Mutations in a nanobody modelled against a Pseudomonas immunity protein

The starting design was a 125-residue nanobody whose CDR3 loop lay across a face formed largely by the β-strands of its target, immunity protein 50 of a Pseudomonas polymorphic toxin system, or possibly one domain of that protein. All structures and binding effects described here were inferred by computation, and none was observed experimentally. Residues are numbered sequentially along each chain, not by an antibody scheme.

Target: MSNLNSYPDASELFEFFCTEPSFFDGEKGHFAYEISVGSEGVLIFSFSVVEGWVQTVLKFKDNVVTKFLSEGISEVWISTGTDNALCARGGFNGSTVALRLRVYPDLCIDWSILED

Starting design: QVQLVETGGGLVQTGGSLRLSCKASGRTSIIGVVGWFRQAPGKERDFVAKISWSDGITTYADSVKGRFTISRDNASNMVYLLMNNLKPEDTAVYYCAADRVPSSYFNTPDDYDYWGQGTQVTVSS

Co-folded model of the target and the binder:
């Protein structure tokens, strides 16, 4: 069983997503954020502190366009610079899984799994 | 992973009642929401109701609101759908579904990762 070793606090996540969580469960450490994408899209970003997973779901006109979940995530952080991105990293079966998520100015969801 | 098994389906007369049960087993700690869907012959699988695991907030399709009640027993990992005042148009295979996190956007079958095999409900005239 693995949990997140580190993750951004509520104020950092509010600054990044510009919204409060749409769902929060204190016992499981589950958080979800729902971010509008254009006029008809929504990104649902969710994670579990206790269980160490991260998920991105992109929907358009009520249809799932992409859905990706990774377990084995150990850290989540916000990277600052030219643009801000939410990043996640973990180990998975001899590989490193990584997420780079930018929501402003335009949505970019970049998942990768690379052999160690 | 999570296994879901539905029970309680059957034949009932118009105006009757049934209670469906969904037993979750396996890695149940990951469940954040449980829902019921139904599929009538020749139709797509439609949303019926859902319940948020942690706070018990419920959502119902308009067609069943006021007649159906979804509930949860945390100790037994059971979710129930009490169906009152049944009508012939309620005839369908009923499916239990689960996902890790509730969302107001999660009202279609593609939103849910875990599914039962379904139980038939038939409402006679």
């Amino acid at each position: 069983m693995s949990n997140l070793n580190s993750y951004p606090d509520a104020s950092e996540l509010f600054e990044f997503f510009c919204t409060e969580p749409s769902f929060f469960d204190g016992e499981k450490g589950h958080f979800a954020y729902e971010i509008s994408v254009g006029s008809e899209g929504v990104l649902i970003f969710s994670f579990s502190v206790v269980e160490g997973w991260v998920q991105t779901v992109l929907k358009f006109k009520d249809n799932v366009v992409t859905k990706f979940l990774s377990e084995g995530i150990s850290e989540v952080w916000i990277s600052t610079g030219t643009d801000n991105a939410l990043c996640a990293r973990g180990g998975f079966n001899g590989s490193t899984v990584a997420l780079r998520l930018r929501v402003y100015p335009d949505l970019c969801i970049d998942w990768s799994i690379l052999e160690d | 992973q999570v296994q879901l098994v539905e029970t309680g389906g059957g034949l009932v007369q118009t105006g009757g009642s049934l209670r469906l049960s969904c037993k979750a087993s396996g890695r149940t700690s990951i469940i954040g929401v449980v829902g019921w869907f139904r599929q009538a012959p020749g139709k797509e699988r439609d949303f019926v109701a859902k319940i948020s695991w942690s706070d018990g907030i419920t959502t119902y399709a308009d067609s069943v609101k006021g007649r159906f009640t979804i509930s949860r027993d945390n100790a037994s990992n059971m979710v129930y759908l009490l169906m009152n005042n049944l009508k012939p148009e309620d005839t369908a295979v009923y499916y239990c579904a689960a996902d890790r996190v509730p969302s107001s956007y999660f009202n279609t079958p593609d939103d849910y990762d875990y599914w039962g095999q379904g139980t038939q409900v038939t409402v006679s005239s």

In CDR3, Arg100 rested against the target's Trp53 and Leu69 and formed a salt bridge with Glu71. Val101 and Pro102 met the target's Phe23, Tyr105 lay against Glu34 and Val42, and Phe106 against Ile44. The binder's Asp99, Asp111 and Asp113 paired with the target's Lys59 and Lys67. CDR1 reached the target's Lys28, Glu51 and Glu71, while CDR2 touched Asp25. Each mutant was built from, and compared with, the current lead, initially this design.

The CDR3 mutation D111F was predicted to be severely damaging. Asp111 had formed a salt bridge with the target's Lys59 and a backbone hydrogen bond with Lys67, whereas the mutant could not be placed reliably on the target. A bulky, uncharged ring was presumably a poor substitute for a carboxylate beside two lysines.

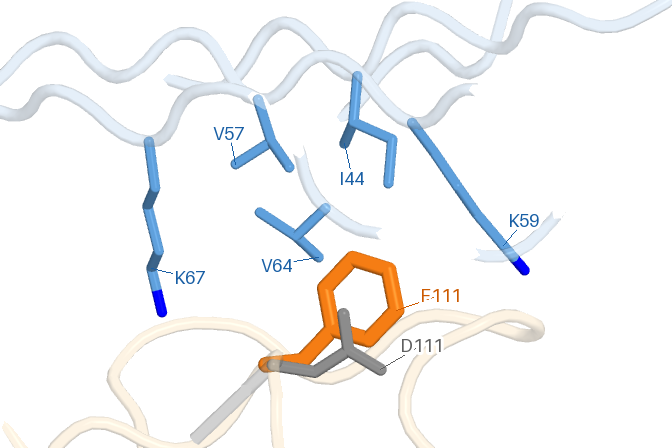
D111F beside the target's Lys59, Val64 and Lys67, with the old side chain in gray, the new one in orange and target residues in blue. Here and below, any dashes link polar atoms that lie close in one sampled model; the text goes by what most predictions agree on, which may be fewer bonds.

P102L, also in CDR3, was strongly disfavored by the calculation. The proline had lain against the target's Phe23, and with leucine no dependable binding mode emerged. Both residues are nonpolar, so the loss may have reflected proline's compact shape or the restraint its ring places on the backbone.

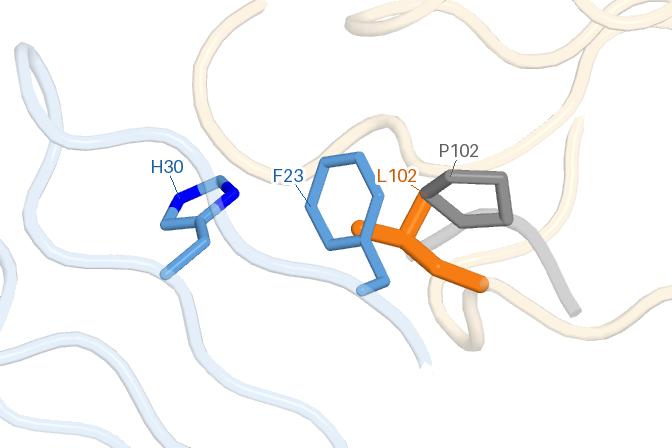
P102L with the target's Phe23 and His30.

Together, R27Q in CDR1 and D99E in CDR3 were computed to be highly unfavorable. Arg27 had formed a salt bridge with the target's Glu71, and Asp99 another with Lys67. One mutation removed a charge and the other extended a charged side chain by a methylene group, but the position of the mutant was too uncertain to show which mattered.

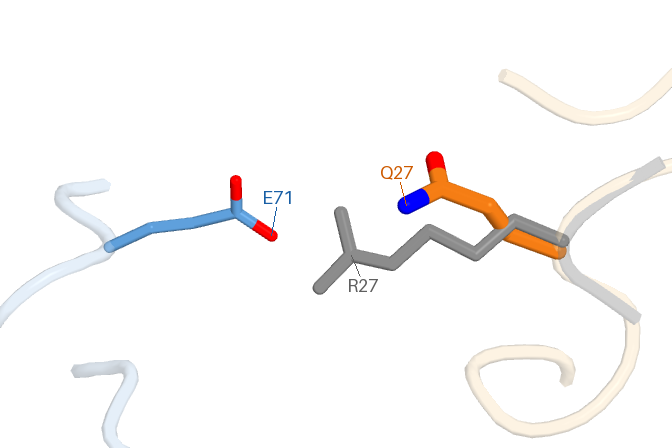
R27Q near the target's Glu71, with the mutant superimposed on the earlier design's pose.

The CDR3 pair T108N and P109A was predicted to be advantageous. Thr108 had only grazed the target's Lys59 and Asp62, whereas Asn108 hydrogen-bonded to Asp62, including its backbone. The amide, which reaches farther than a threonine hydroxyl, seemed well suited to this acidic loop residue. Position 109 made no persistent contact as proline or alanine, although an effect on loop shape remained possible, and the binder's Asp110 lost its contact with the target's Val64. Both mutations entered the current lead.

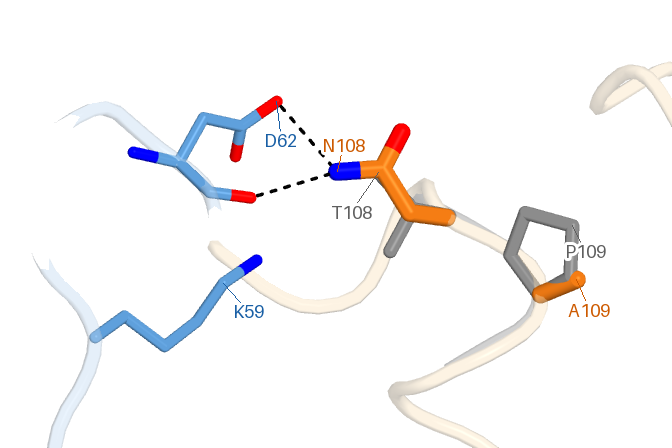
T108N and P109A with the target's Lys59 and Asp62.

A mutant carrying R100K and D113E in CDR3 was inferior by the score. Lys100 still lay against the target's Trp53 and Leu69 but lacked arginine's salt bridge to Glu71. Glu113 only brushed the target's Lys67, with which Asp113 had paired. The binder's Val101 picked up a contact with Phe23 that was absent in the current lead. Preserving both charges had thus preserved neither salt bridge, which suggested that reach and geometry also counted.

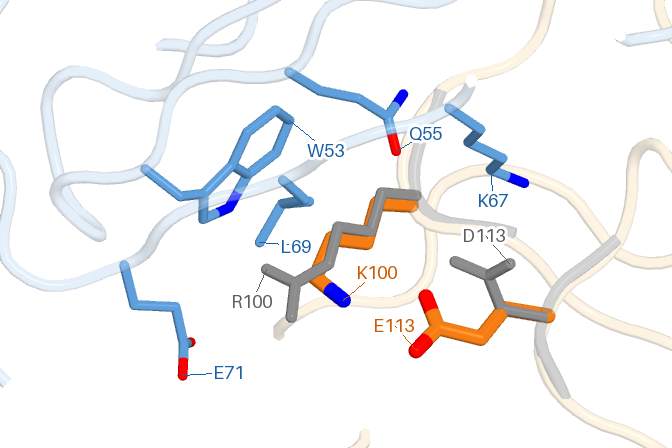
R100K and D113E among the target's Trp53, Gln55, Lys67, Leu69 and Glu71.

Combining I30S in CDR1 with D111A in CDR3 was predicted to be very damaging, and no credible complex was obtained. Ile30 had made only slight contact with the target's Lys28, His30 and Glu51. Removal of the Asp111 salt bridge to Lys59 was the likelier cause, given the result with D111F, though a contribution from I30S could not be excluded.

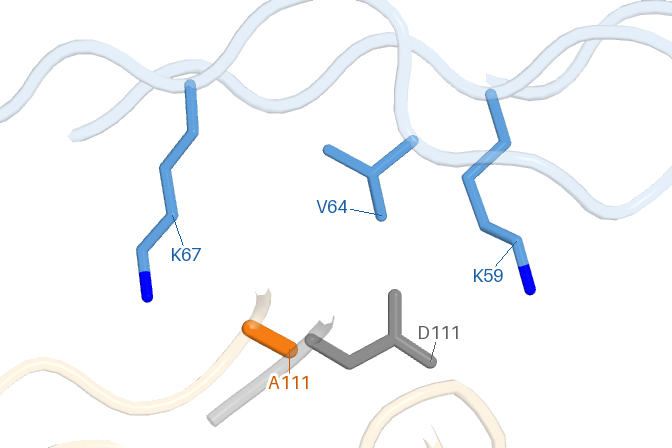
D111A beside the target's Lys59, Val64 and Lys67.

The calculation disfavored Y105F with F106H, at adjacent CDR3 positions. Phe105 kept the tyrosine's contacts with the target's Glu34 and Val42, but rested against Lys59 without the former backbone hydrogen bond. Phe106 had covered the target's Ile44 and Val57 in the current lead, while His106 found no lasting partner. Hydrogen bonding to Glu34 also passed from the binder's Ser103 to Ser104. The smaller, more polar imidazole probably suited the aliphatic patch less well, although the two mutations were not separated.

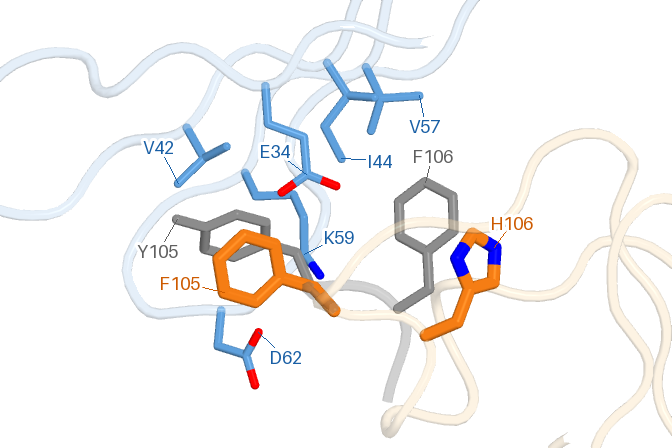
Y105F and F106H with the target's Glu34, Val42, Ile44, Val57 and Lys59.

S104K and N108S, both in CDR3, were predicted to be tolerated, leaving the outcome essentially unchanged. Lys104, like the serine before it, was only marginally in touch with the target's Glu34 and formed no salt bridge. Ser108 kept a faint contact with Asp62 in place of asparagine's hydrogen bonds, and the binder's Val101 gained contact with Phe23. The contacts did not clearly explain why losing those bonds cost so little. The current lead was retained.

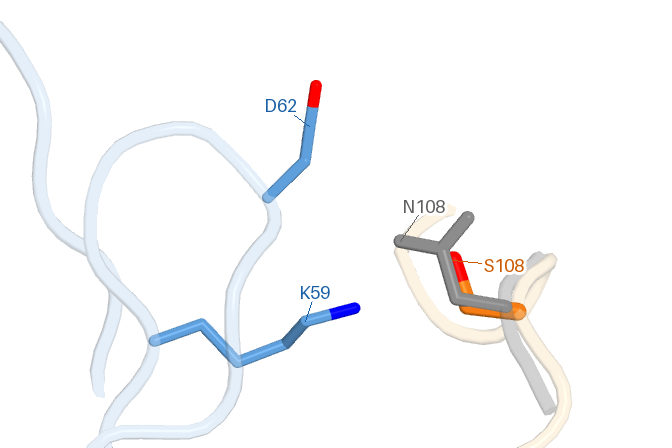
N108S near the target's Lys59 and Asp62.

R27Y in CDR1 with F106P in CDR3 was far inferior by the score, and the mutant had no well-defined position on the target. It lacked both the charge that had paired with the target's Glu71 and the ring that had covered Ile44 and Val57. Proline might also have distorted CDR3, but these effects could not be distinguished.

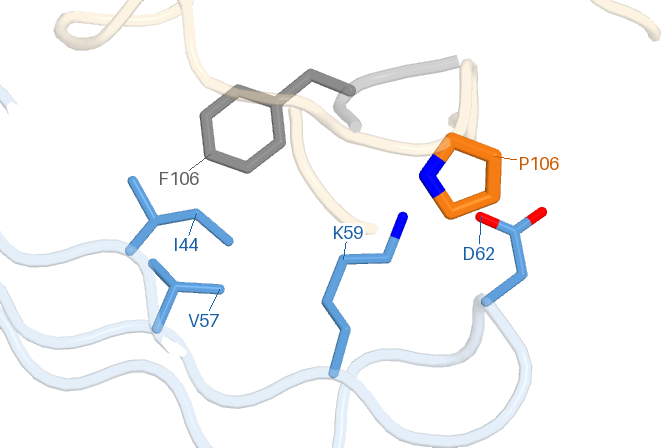
F106P near the target's Ile44 and Val57, with the mutant superimposed on the earlier design's pose.

On its own, N108A was computed to be unfavorable. The methyl side chain could not reproduce asparagine's hydrogen bonds to the target's Asp62 and made no sustained contact. This supported a role for Asn108 in the earlier gain. Since serine had been tolerated alongside S104K, some polar character here may have been useful even without persistent hydrogen bonds.

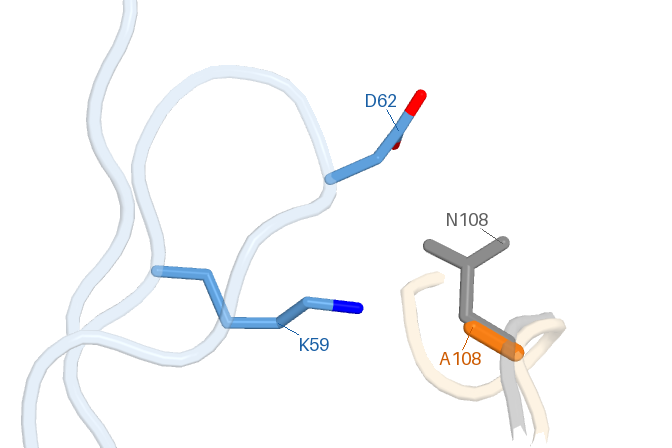
N108A near the target's Lys59 and Asp62.

The CDR3 mutations S103G and F106I were jointly disfavored by the calculation. Gly103 lost the serine's hydrogen bond to the target's Glu34, although the binder's Ser104 took over that partner. Ile106 scarcely reached the target's Ile44 and no longer met Val57. A branched aliphatic group apparently could not span the patch as phenylalanine did, though the flexibility of glycine may also have contributed.

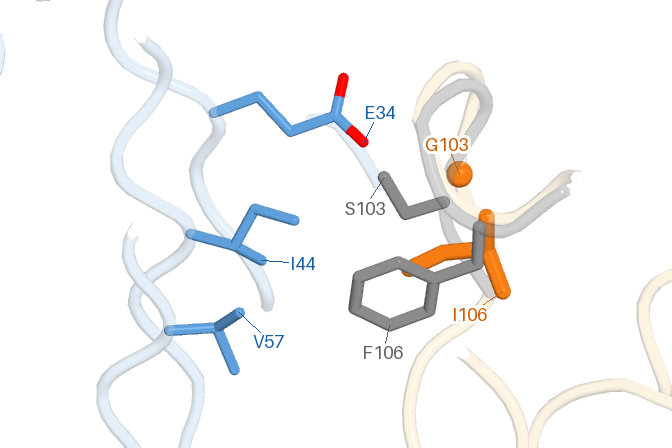
F106I and S103G with the target's Glu34, Ile44 and Val57.

S104N together with F106D was predicted to be severely damaging, and the calculation gave no trustworthy pose. Ser104 had been peripheral to the target's Glu34 in the current lead, and its position had accepted lysine in another mutant. Suspicion therefore fell mainly on Asp106, which would bring a charge to the target's nonpolar Ile44 and Val57.

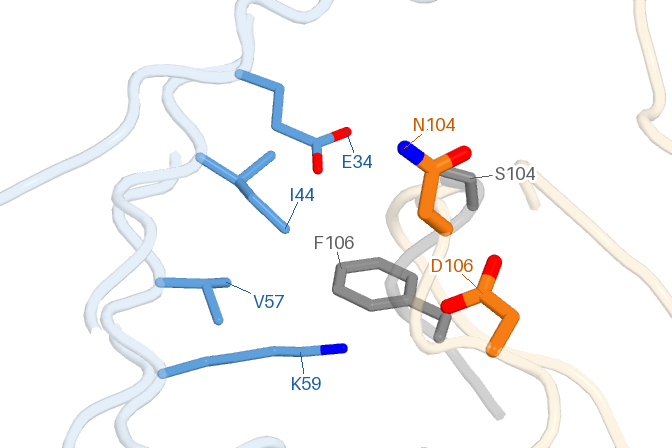
F106D and S104N with the target's Glu34, Ile44, Val57 and Lys59.

The single mutation D111N was computed to be highly unfavorable, again without a reliable complex. Asparagine retains aspartate's approximate size and can form hydrogen bonds, but cannot make the salt bridge to the target's Lys59. Taken with the phenylalanine and alanine mutants, this pointed to the negative charge as the important property at position 111.

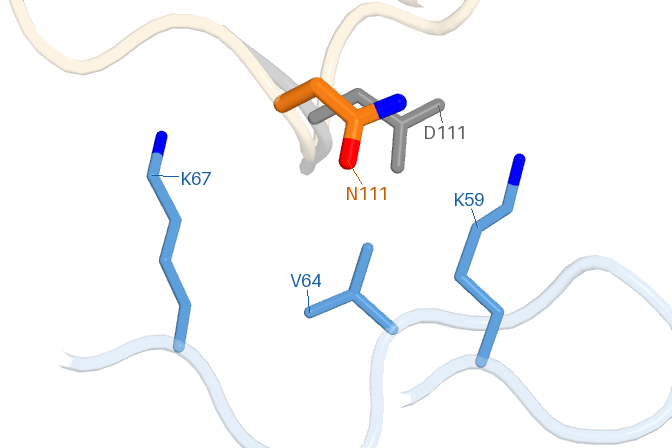
D111N beside the target's Lys59, Val64 and Lys67.

R27Q in CDR1 combined with D113S in CDR3 was favored by the calculation. Gln27 gave up the salt bridge to the target's Glu71, retaining only slight contact with it and Met1, and Ser113 replaced a salt bridge to Lys67 with a hydrogen bond. Elsewhere, the binder's Arg100 gained a backbone hydrogen bond with His30, and Val101 gained contacts with Phe23 and Ala32. Closer seating of CDR3 may have outweighed the lost ion pairs, whose target partners were still engaged by Arg100 and Asp99. Neither mutation could be credited alone, and both were carried into the current lead.

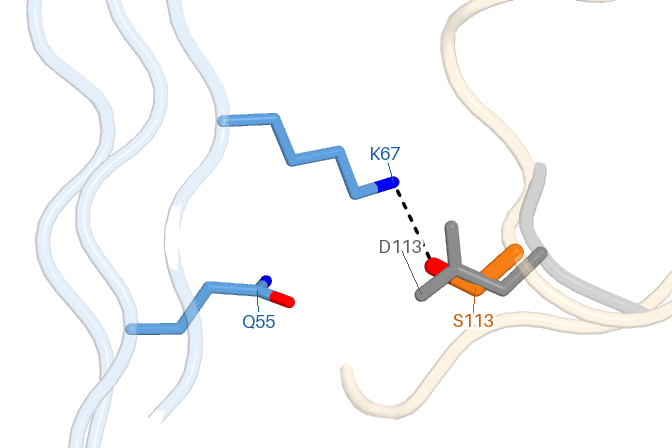
D113S near the target's Gln55 and Lys67.

Introduced alone, D99E was superior by the score and joined the current lead. Asp99 had paired with the target's Lys67, whereas the longer glutamate hydrogen-bonded to Gln55, and the binder's Asp110 gained a backbone hydrogen bond with Lys67. The extra reach appeared to recruit a new partner while leaving the lysine well attended. R27Q and D99E had been strongly disfavored together in the starting design, so their effect seemed to depend on the residues at 108, 109 or 113, in a way the contacts did not explain.

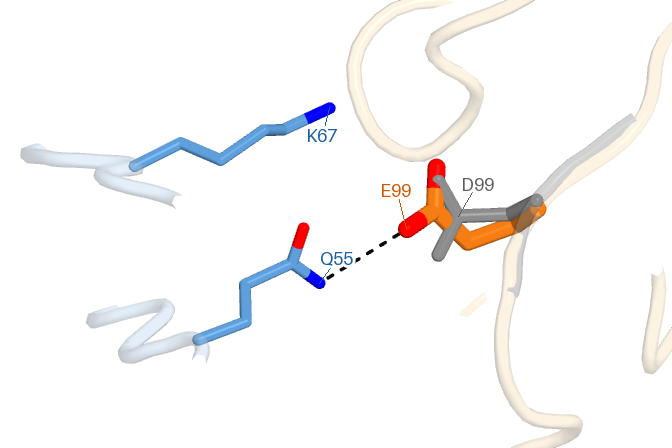
D99E near the target's Gln55 and Lys67.

The best design overall carried R27Q, D99E, T108N, P109A and D113S. It was far superior to the starting design by the score, and its interface was predicted with confidence.

Final design: QVQLVETGGGLVQTGGSLRLSCKASGQTSIIGVVGWFRQAPGKERDFVAKISWSDGITTYADSVKGRFTISRDNASNMVYLLMNNLKPEDTAVYYCAAERVPSSYFNNADDYSYWGQGTQVTVSS

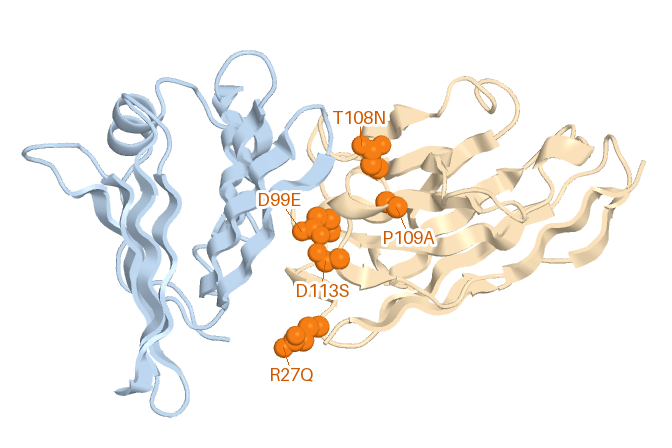
The final complex, with the target in pale blue, the binder in pale orange and the side chains that differ from the start as orange spheres.

The predictions favored a binder whose CDR3 matched both the charged and the nonpolar parts of the target's strands. The clearest preferences, each supported by a single mutation, were aspartate at 111 for the target's Lys59, proline at 102 against Phe23, and asparagine over alanine at 108 for Asp62. Paired mutations suggested keeping phenylalanine at 106 over Ile44 and arginine at 100, where it could lie on Trp53 and Leu69 while reaching Glu71. Val101, Ser103 and Tyr105 completed this core. In the later background, the calculation preferred glutamate at 99 toward the target's Gln55, with neutral polar residues at 27 and 113, so not every salt bridge needed preserving. It argued against neutralizing position 111, replacing Pro102 with leucine, or exchanging the ring at 106 for a smaller or more polar side chain.